# Side-chain swaps in a minibinder against an Alicyclobacillus phosphoesterase

Target, a phosphoesterase from Alicyclobacillus: MKLCIVSDTHLRTEELHAAALVAADADLILHAGDEAADAKWLTAYVNVPVIGVAGNWDTPTREYPLERVVAADEPVLLVHGHRLGVKASLRPLVERAKAVGARVAVYGHTHIRYVGVEDGVLVVNPGSLAQPRGGNPATFARVDSTKTSSGIHYRVGHWTTAGAVVSEFEWFV

Starting binder, 81 residues: QKEEAEREYRAHFARQAAEYRRRFAEMIEEFPEIDPELVERMAEAIAKFLEAPEQGQDPLSDALFELQEVLDEAEDLRRAR

This is the structural model for those sequences.
Amino acid sequence: MKLCIVSDTHLRTEELHAAALVAADADLILHAGDEAADAKWLTAYVNVPVIGVAGNWDTPTREYPLERVVAADEPVLLVHGHRLGVKASLRPLVERAKAVGARVAVYGHTHIRYVGVEDGVLVVNPGSLAQPRGGNPATFARVDSTKTSSGIHYRVGHWTTAGAVVSEFEWFV
Amino acid sequence: QKEEAEREYRAHFARQAAEYRRRFAEMIEEFPEIDPELVERMAEAIAKFLEAPEQGQDPLSDALFELQEVLDEAEDLRRAR
Repeated sequence: MKLCIVSDTHLRTEELHAAALVAADADLILHAGDEAADAKWLTAYVNVPVIGVAGNWDTPTREYPLERVVAADEPVLLVHGHRLGVKASLRPLVERAKAVGARVAVYGHTHIRYVGVEDGVLVVNPGSLAQPRGGNPATFARVDSTKTSSGIHYRVGHWTTAGAVVSEFEWFV
Repeated sequence: QKEEAEREYRAHFARQAAEYRRRFAEMIEEFPEIDPELVERMAEAIAKFLEAPEQGQDPLSDALFELQEVLDEAEDLRRAR
């Protein structure tokens, strides 16, 4: 299964659409908030589902709640992260993912791309397409999963809207 | 479908402008000891955001981000008192 993951797009709709075009083979687009209106806008320009959550600058709605558990090869926790203290520690996010049975936790809020395995949870921040921090380029993420007879192989990449790969990560679980 | 999406998107940010003006007014009333320099930055950010739709999408994005940063800073200071 192929996921396109974006976050913190802050009205940069040209960059958001470009990311979707680079990841045109994605089965699903996840938007980790700020702003949920960008995710809603994107639905008119793509042919795959767009699933979003409310960030710290969004008012939560039924369509864009604070938290979602997304059905994929393994469950994905999708949050913005602002209510889980992700600027200080990923521990609450990882604990929430474990509590809801998610293999993957997707967050935003920091505008800093991240990928790692924390306590058996694959944790991904796509970075910001609008205002990246930490000296990083503007990025989004791709998460590809392949079910095997012995488990799941994850391939994670951070990409620019020009189609350049900034970082890669693999996890066999 | 695309024209409706663009219309709804613009309407959303018009409503958001009204909400940010309200939050600014509430912040001033509830936090009267706030740094006057931060008050000026908030007022400038709001004015820039209200004018930005006529400046294009990138200026609108930049103005919104600046406003959100300033409001976030003010809220953090209020909570720390």

The site combined target loops, including H10, L11, R12, E35, W57 and Q131, with helices bearing T13, E15, A37, D38, W41 and Y45. The binder's first helix ran from target Y45 and W41 past A37 toward W57, while its third helix lay along target H10, L11 and R12 and also reached W57.

All structures and changes in binding described here were computed, not measured. Each mutant was built from the best design so far, called the parent, and ranked against it. Swaps always refer to binder residues.

## Q16N, Y20V, R23F and Q68Y

This mutant, with three swaps in helix 1 and Q68Y in helix 3, ranked worse than the starting design. Binder Q16 and Q68 had both hydrogen-bonded to target E35, and Q68 also to target H10. The shorter asparagine and bulkier tyrosine kept none of these bonds, although Y68 still lay against target W57. Binder V20 lost the packing that Y20 had made on that tryptophan, and F23 found no steady partner. The cost could not be assigned to any one swap.

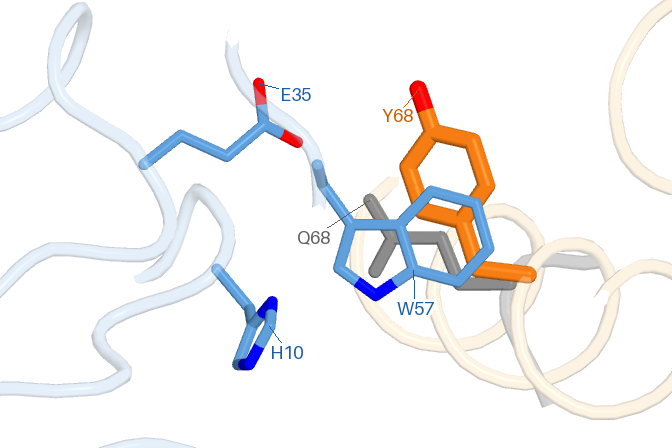
Q68Y beside target H10, E35 and W57, with the old side chain in gray, the new one in orange and target residues in blue. The close-ups each come from a single predicted structure, whose polar contacts are dashed; the text goes by what most predictions agree on, which may be fewer bonds.

## L71A

Trimming this helix 3 leucine to alanine gave a worse ranking. Both side chains touched target W57, but a methyl group probably covered less of its broad ring. Binder S61 also stopped packing against target L11.

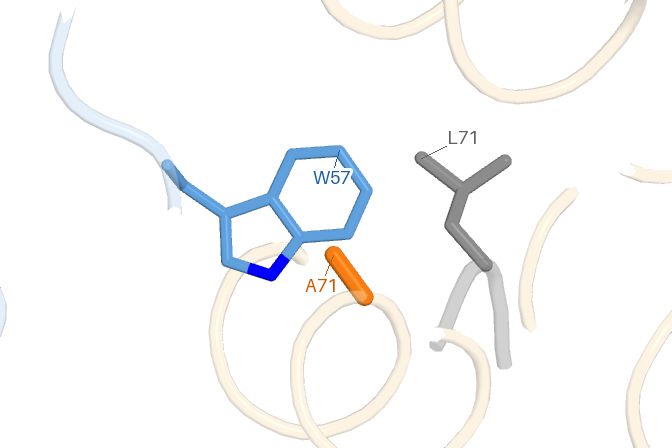
L71A beside target W57.

## Y9H and E40A

The pair ranked better and became the new parent. In helix 1, binder Y9 had nestled among target L11, T13, A37, D38 and W41. Histidine kept the hydrogen bond to D38 and all the packing except that against D38, suggesting that a smaller polar ring suited this partly greasy, partly charged spot. Binder Q16 gained a bond to the backbone of target W57. Position 40, in helix 2, had no steady target contact either way, though this mutant alone could not separate the swaps.

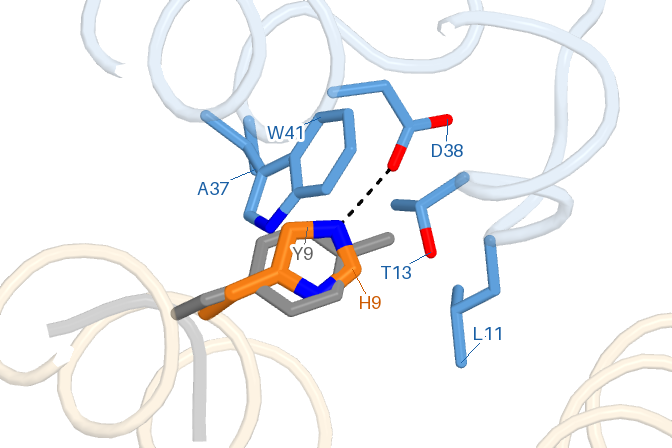
Y9H among target L11, T13, A37, D38 and W41.

## F65I

Isoleucine at this helix 3 position ranked worse, so the parent kept phenylalanine. The ring had reached target H10, H111 and Q131, whereas the shorter, branched side chain missed H111. New packing appeared elsewhere, binder R23 on target W57 and binder L64 on target H10, but evidently did not compensate in this parent.

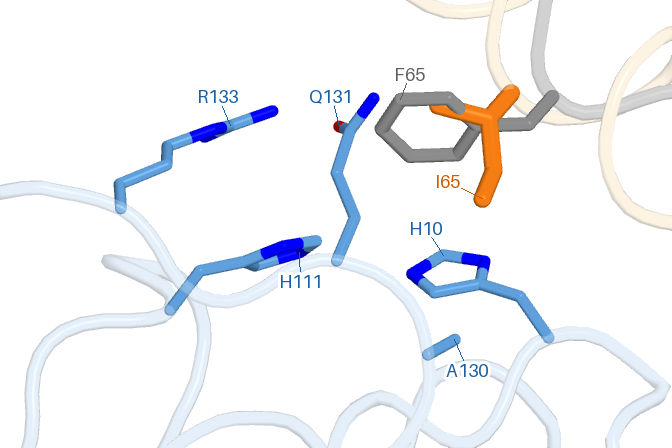
F65I with target H10, H111, A130, Q131 and R133.

## Q1M and A5M

With methionines at the binder's tip and early in helix 1, the mutant ranked far worse. Binder Q1 and A5 had only grazed the target. M1 made no steady contact, while M5 pressed against target H17, W41 and Y45, and the pose shifted. Binder E8 now bonded to target Y45, but K2 lost its packing there and E6 lost its hold on target W41. The longer side chain at position 5 may have displaced the helix.

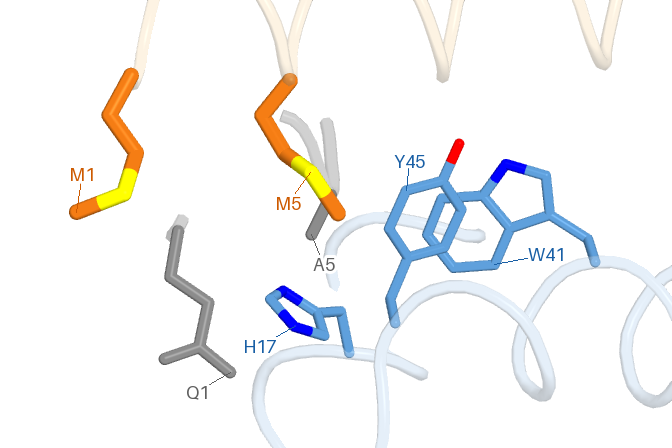
A5M and Q1M with target H17, W41 and Y45, the old binder laid onto the new pose.

## H9E, D58E, S61Y and L64F

These swaps, one in helix 1 and three in helix 3, left the mutant ranked far worse. No reliable binding arrangement was predicted, so only the old contacts offered clues. Binder H9 had bonded to target D38, which a glutamate might repel. Binder S61 had bonded to target R12 and the H10 backbone, and L64 had rested on target L11, so aromatic rings there might not have fitted. D58E retained a negative charge at a position near target E15.

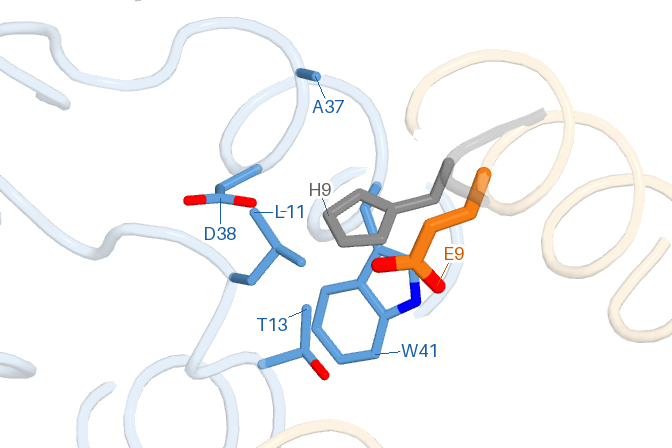
H9E with target L11, T13, A37, D38 and W41, the mutant laid onto the parent's pose.

## E6D, H12F, E19H and D58R

This combination ranked better, and all four swaps were carried forward. In helix 3, binder D58 had sat near the like charge of target E15. Arginine formed a salt bridge with it instead, although it now had a like-charged neighbor in target R12. In helix 1, D6 preserved the hydrogen bonds to target W41 and Y45, F12 replaced histidine against the nonpolar target A37, and H19 had no steady partner. Binder Q16 lost its bonds to target E35 and W57. The charge reversal was a plausible source of the gain, but it was never tested alone.

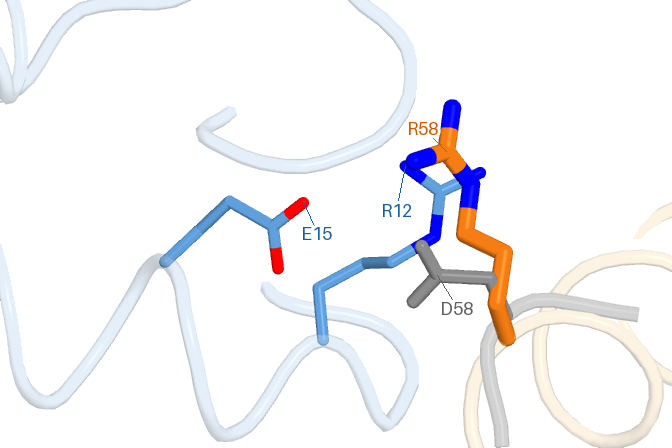
D58R beside target R12 and E15.

## H9Y

Restoring tyrosine at position 9 ranked worse. It reproduced histidine's contacts, including the hydrogen bond to target D38, and added packing against that aspartate. The contacts therefore did not explain the drop, but this single swap supported the idea that histidine had contributed to the earlier gain.

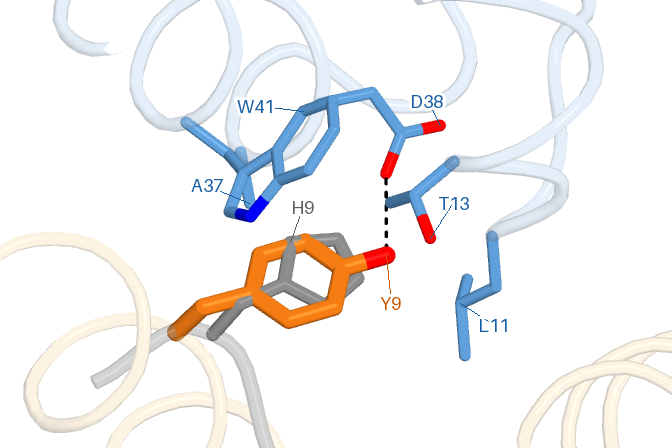
H9Y among target L11, T13, A37, D38 and W41.

## Q68T

On its own, this helix 3 swap ranked far worse. Threonine still touched target W57 but lost glutamine's hydrogen bond to target E35, presumably because its hydroxyl could not reach as far as the amide. Binder L64 now packed on E35, and F65 lost contact with target H10.

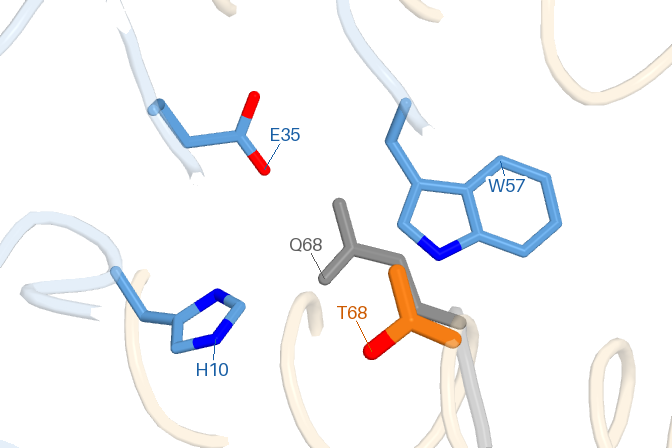
Q68T beside target H10, E35 and W57.

## F65I

Made in the parent that now carried D6, F12, H19 and R58, this swap ranked better and was kept. As before, isoleucine packed on target H10 and Q131 and gave up H111. This time binder E69 also traded its salt bridge with target R133 for a hydrogen bond to target Q131. That exchange did not clearly explain the reversal, but the two results showed that a swap's value could depend on the rest of the binder.

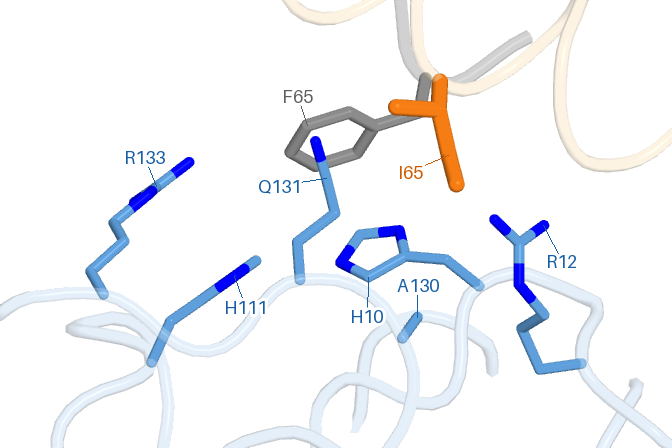
F65I with target H10, R12, H111, A130, Q131 and R133.

## D6K and F13V

Together these helix 1 swaps ranked far worse. Binder D6 had accepted hydrogen bonds from target W41 and Y45. Lysine, whose charged tip cannot accept them, merely brushed Y45. Binder F13 had spanned target L11, E35 and A37, while the small valine scarcely reached L11. Binder H9 also lost its packing on target T13. Either swap, or both, could have caused the fall.

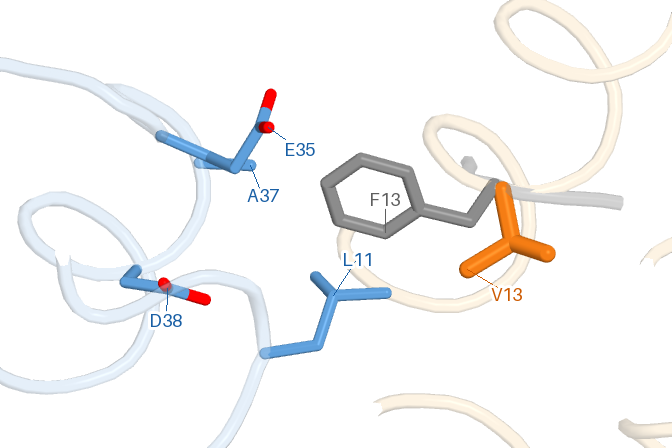
F13V with target L11, E35, A37 and D38.

## H9G

A far worse ranking followed the swap to glycine. Without a side chain, position 9 lost both its packing and its bond to target D38. Binder K2 and D6 also let go of target Y45, and D6 of target W41, suggesting that histidine had helped seat this whole end of helix 1. Glycine's flexibility may have weakened the helix as well.

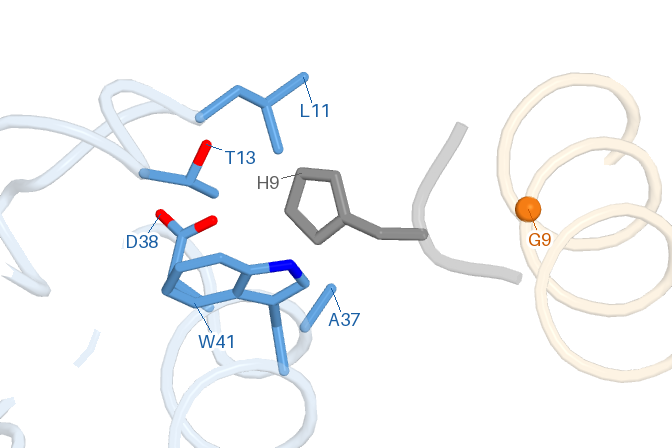
H9G among target L11, T13, A37, D38 and W41.

## H9N

The asparagine mutant ranked far worse than its parent. Binder N9 bonded to target D38 and the A37 backbone and touched W41, but no longer packed on target L11, T13 or A37. Binder Q57 moved its hydrogen bond from the target L11 backbone to T13. Hydrogen bonding at position 9 apparently could not replace the surface of a ring.

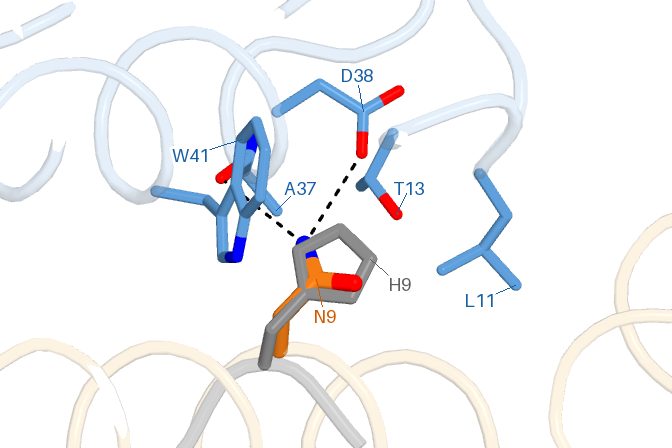
H9N among target L11, T13, A37, D38 and W41.

## K2L, H9Y, R23N and Q68T

With three swaps in helix 1 and one in helix 3, this mutant ranked far worse. Binder L2 still packed on target Y45, and N23 on target W57. Y9, however, kept only target A37 and W41, and T68 lacked glutamine's bonds to target H10 and E35. Binder F13 also slipped off target E35 and A37. H9Y and Q68T had each ranked worse alone, making them the likelier causes.

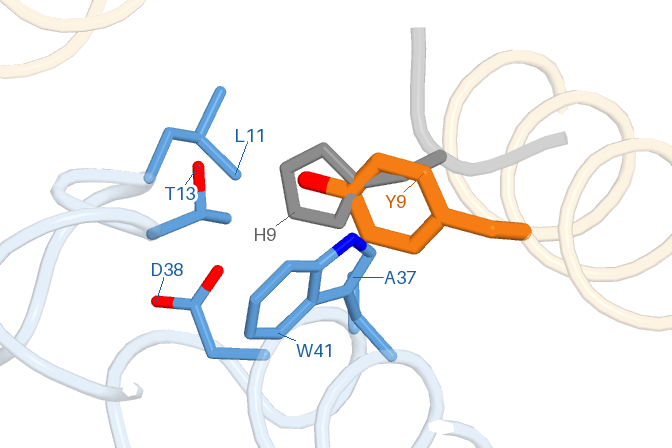
H9Y among target L11, T13, A37, D38 and W41.

## K2V, F13Y, S61Y and Q68K

These swaps, split between helices 1 and 3, ranked far worse. Binder V2 added packing on target A44, but Y13 retained only target L11. Y61 lost serine's bonds to target R12 and the H10 backbone, and K68 packed on target H10 and W57 without bonding to H10 or E35. Binder R58 lost its salt bridge to target E15. New links from binder D72 to target W57 and binder D76 to target K87 apparently did not offset these losses.

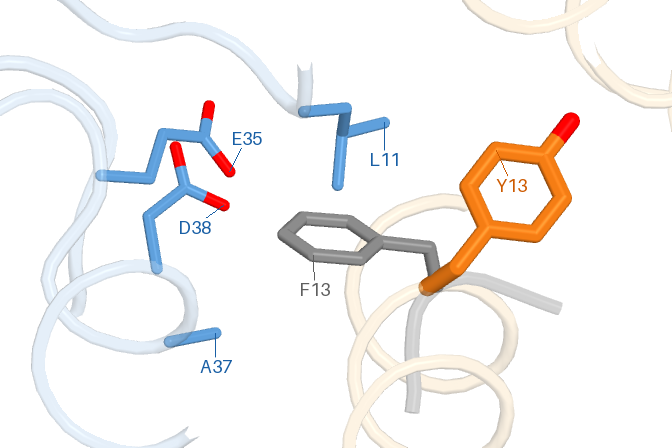
F13Y with target L11, E35, A37 and D38.

## The final design and what the target wants

The best design carried E6D, Y9H, H12F, E19H, E40A, D58R and F65I. It ranked far better than the start, and its interface was predicted with confidence.

Final binder: QKEEADREHRAFFARQAAHYRRRFAEMIEEFPEIDPELVARMAEAIAKFLEAPEQGQRPLSDALIELQEVLDEAEDLRRAR

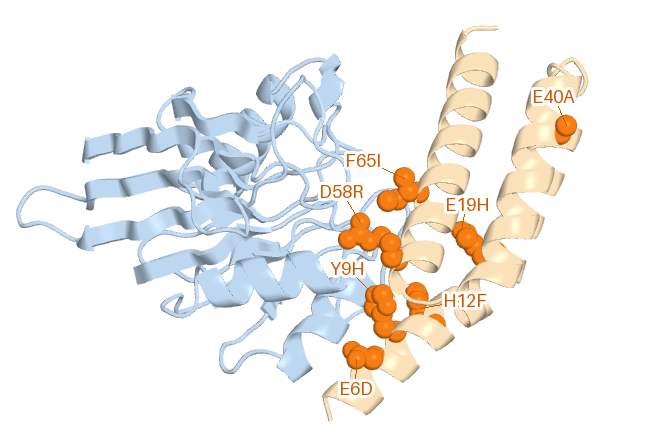
The final complex, with the target in pale blue, the binder in pale orange and side chains that differ from the start as orange spheres.

The predictions most clearly favored histidine at binder position 9, a compact ring that packed among target L11, T13, A37 and W41 while bonding to D38. They also favored glutamine at 68, long enough to bond to target E35, and leucine over alanine at 71, against target W57.

Evidence from combined swaps pointed to an acidic hydrogen-bond acceptor at binder position 6 for target W41 and Y45, phenylalanine at 13 for target L11, and an aromatic at 20 for target W57. It also suggested a positive charge at 58 for target E15 and a small polar side chain at 61 for target H10 and R12. Position 65 took a hydrophobic side chain, with isoleucine favored only in the later parent.

The predictions argued against removing or enlarging the ring at 9, shortening 68 or 71 and, less certainly, adding bulk at 5 or 61. New contacts elsewhere often failed to make up for disturbing these positions.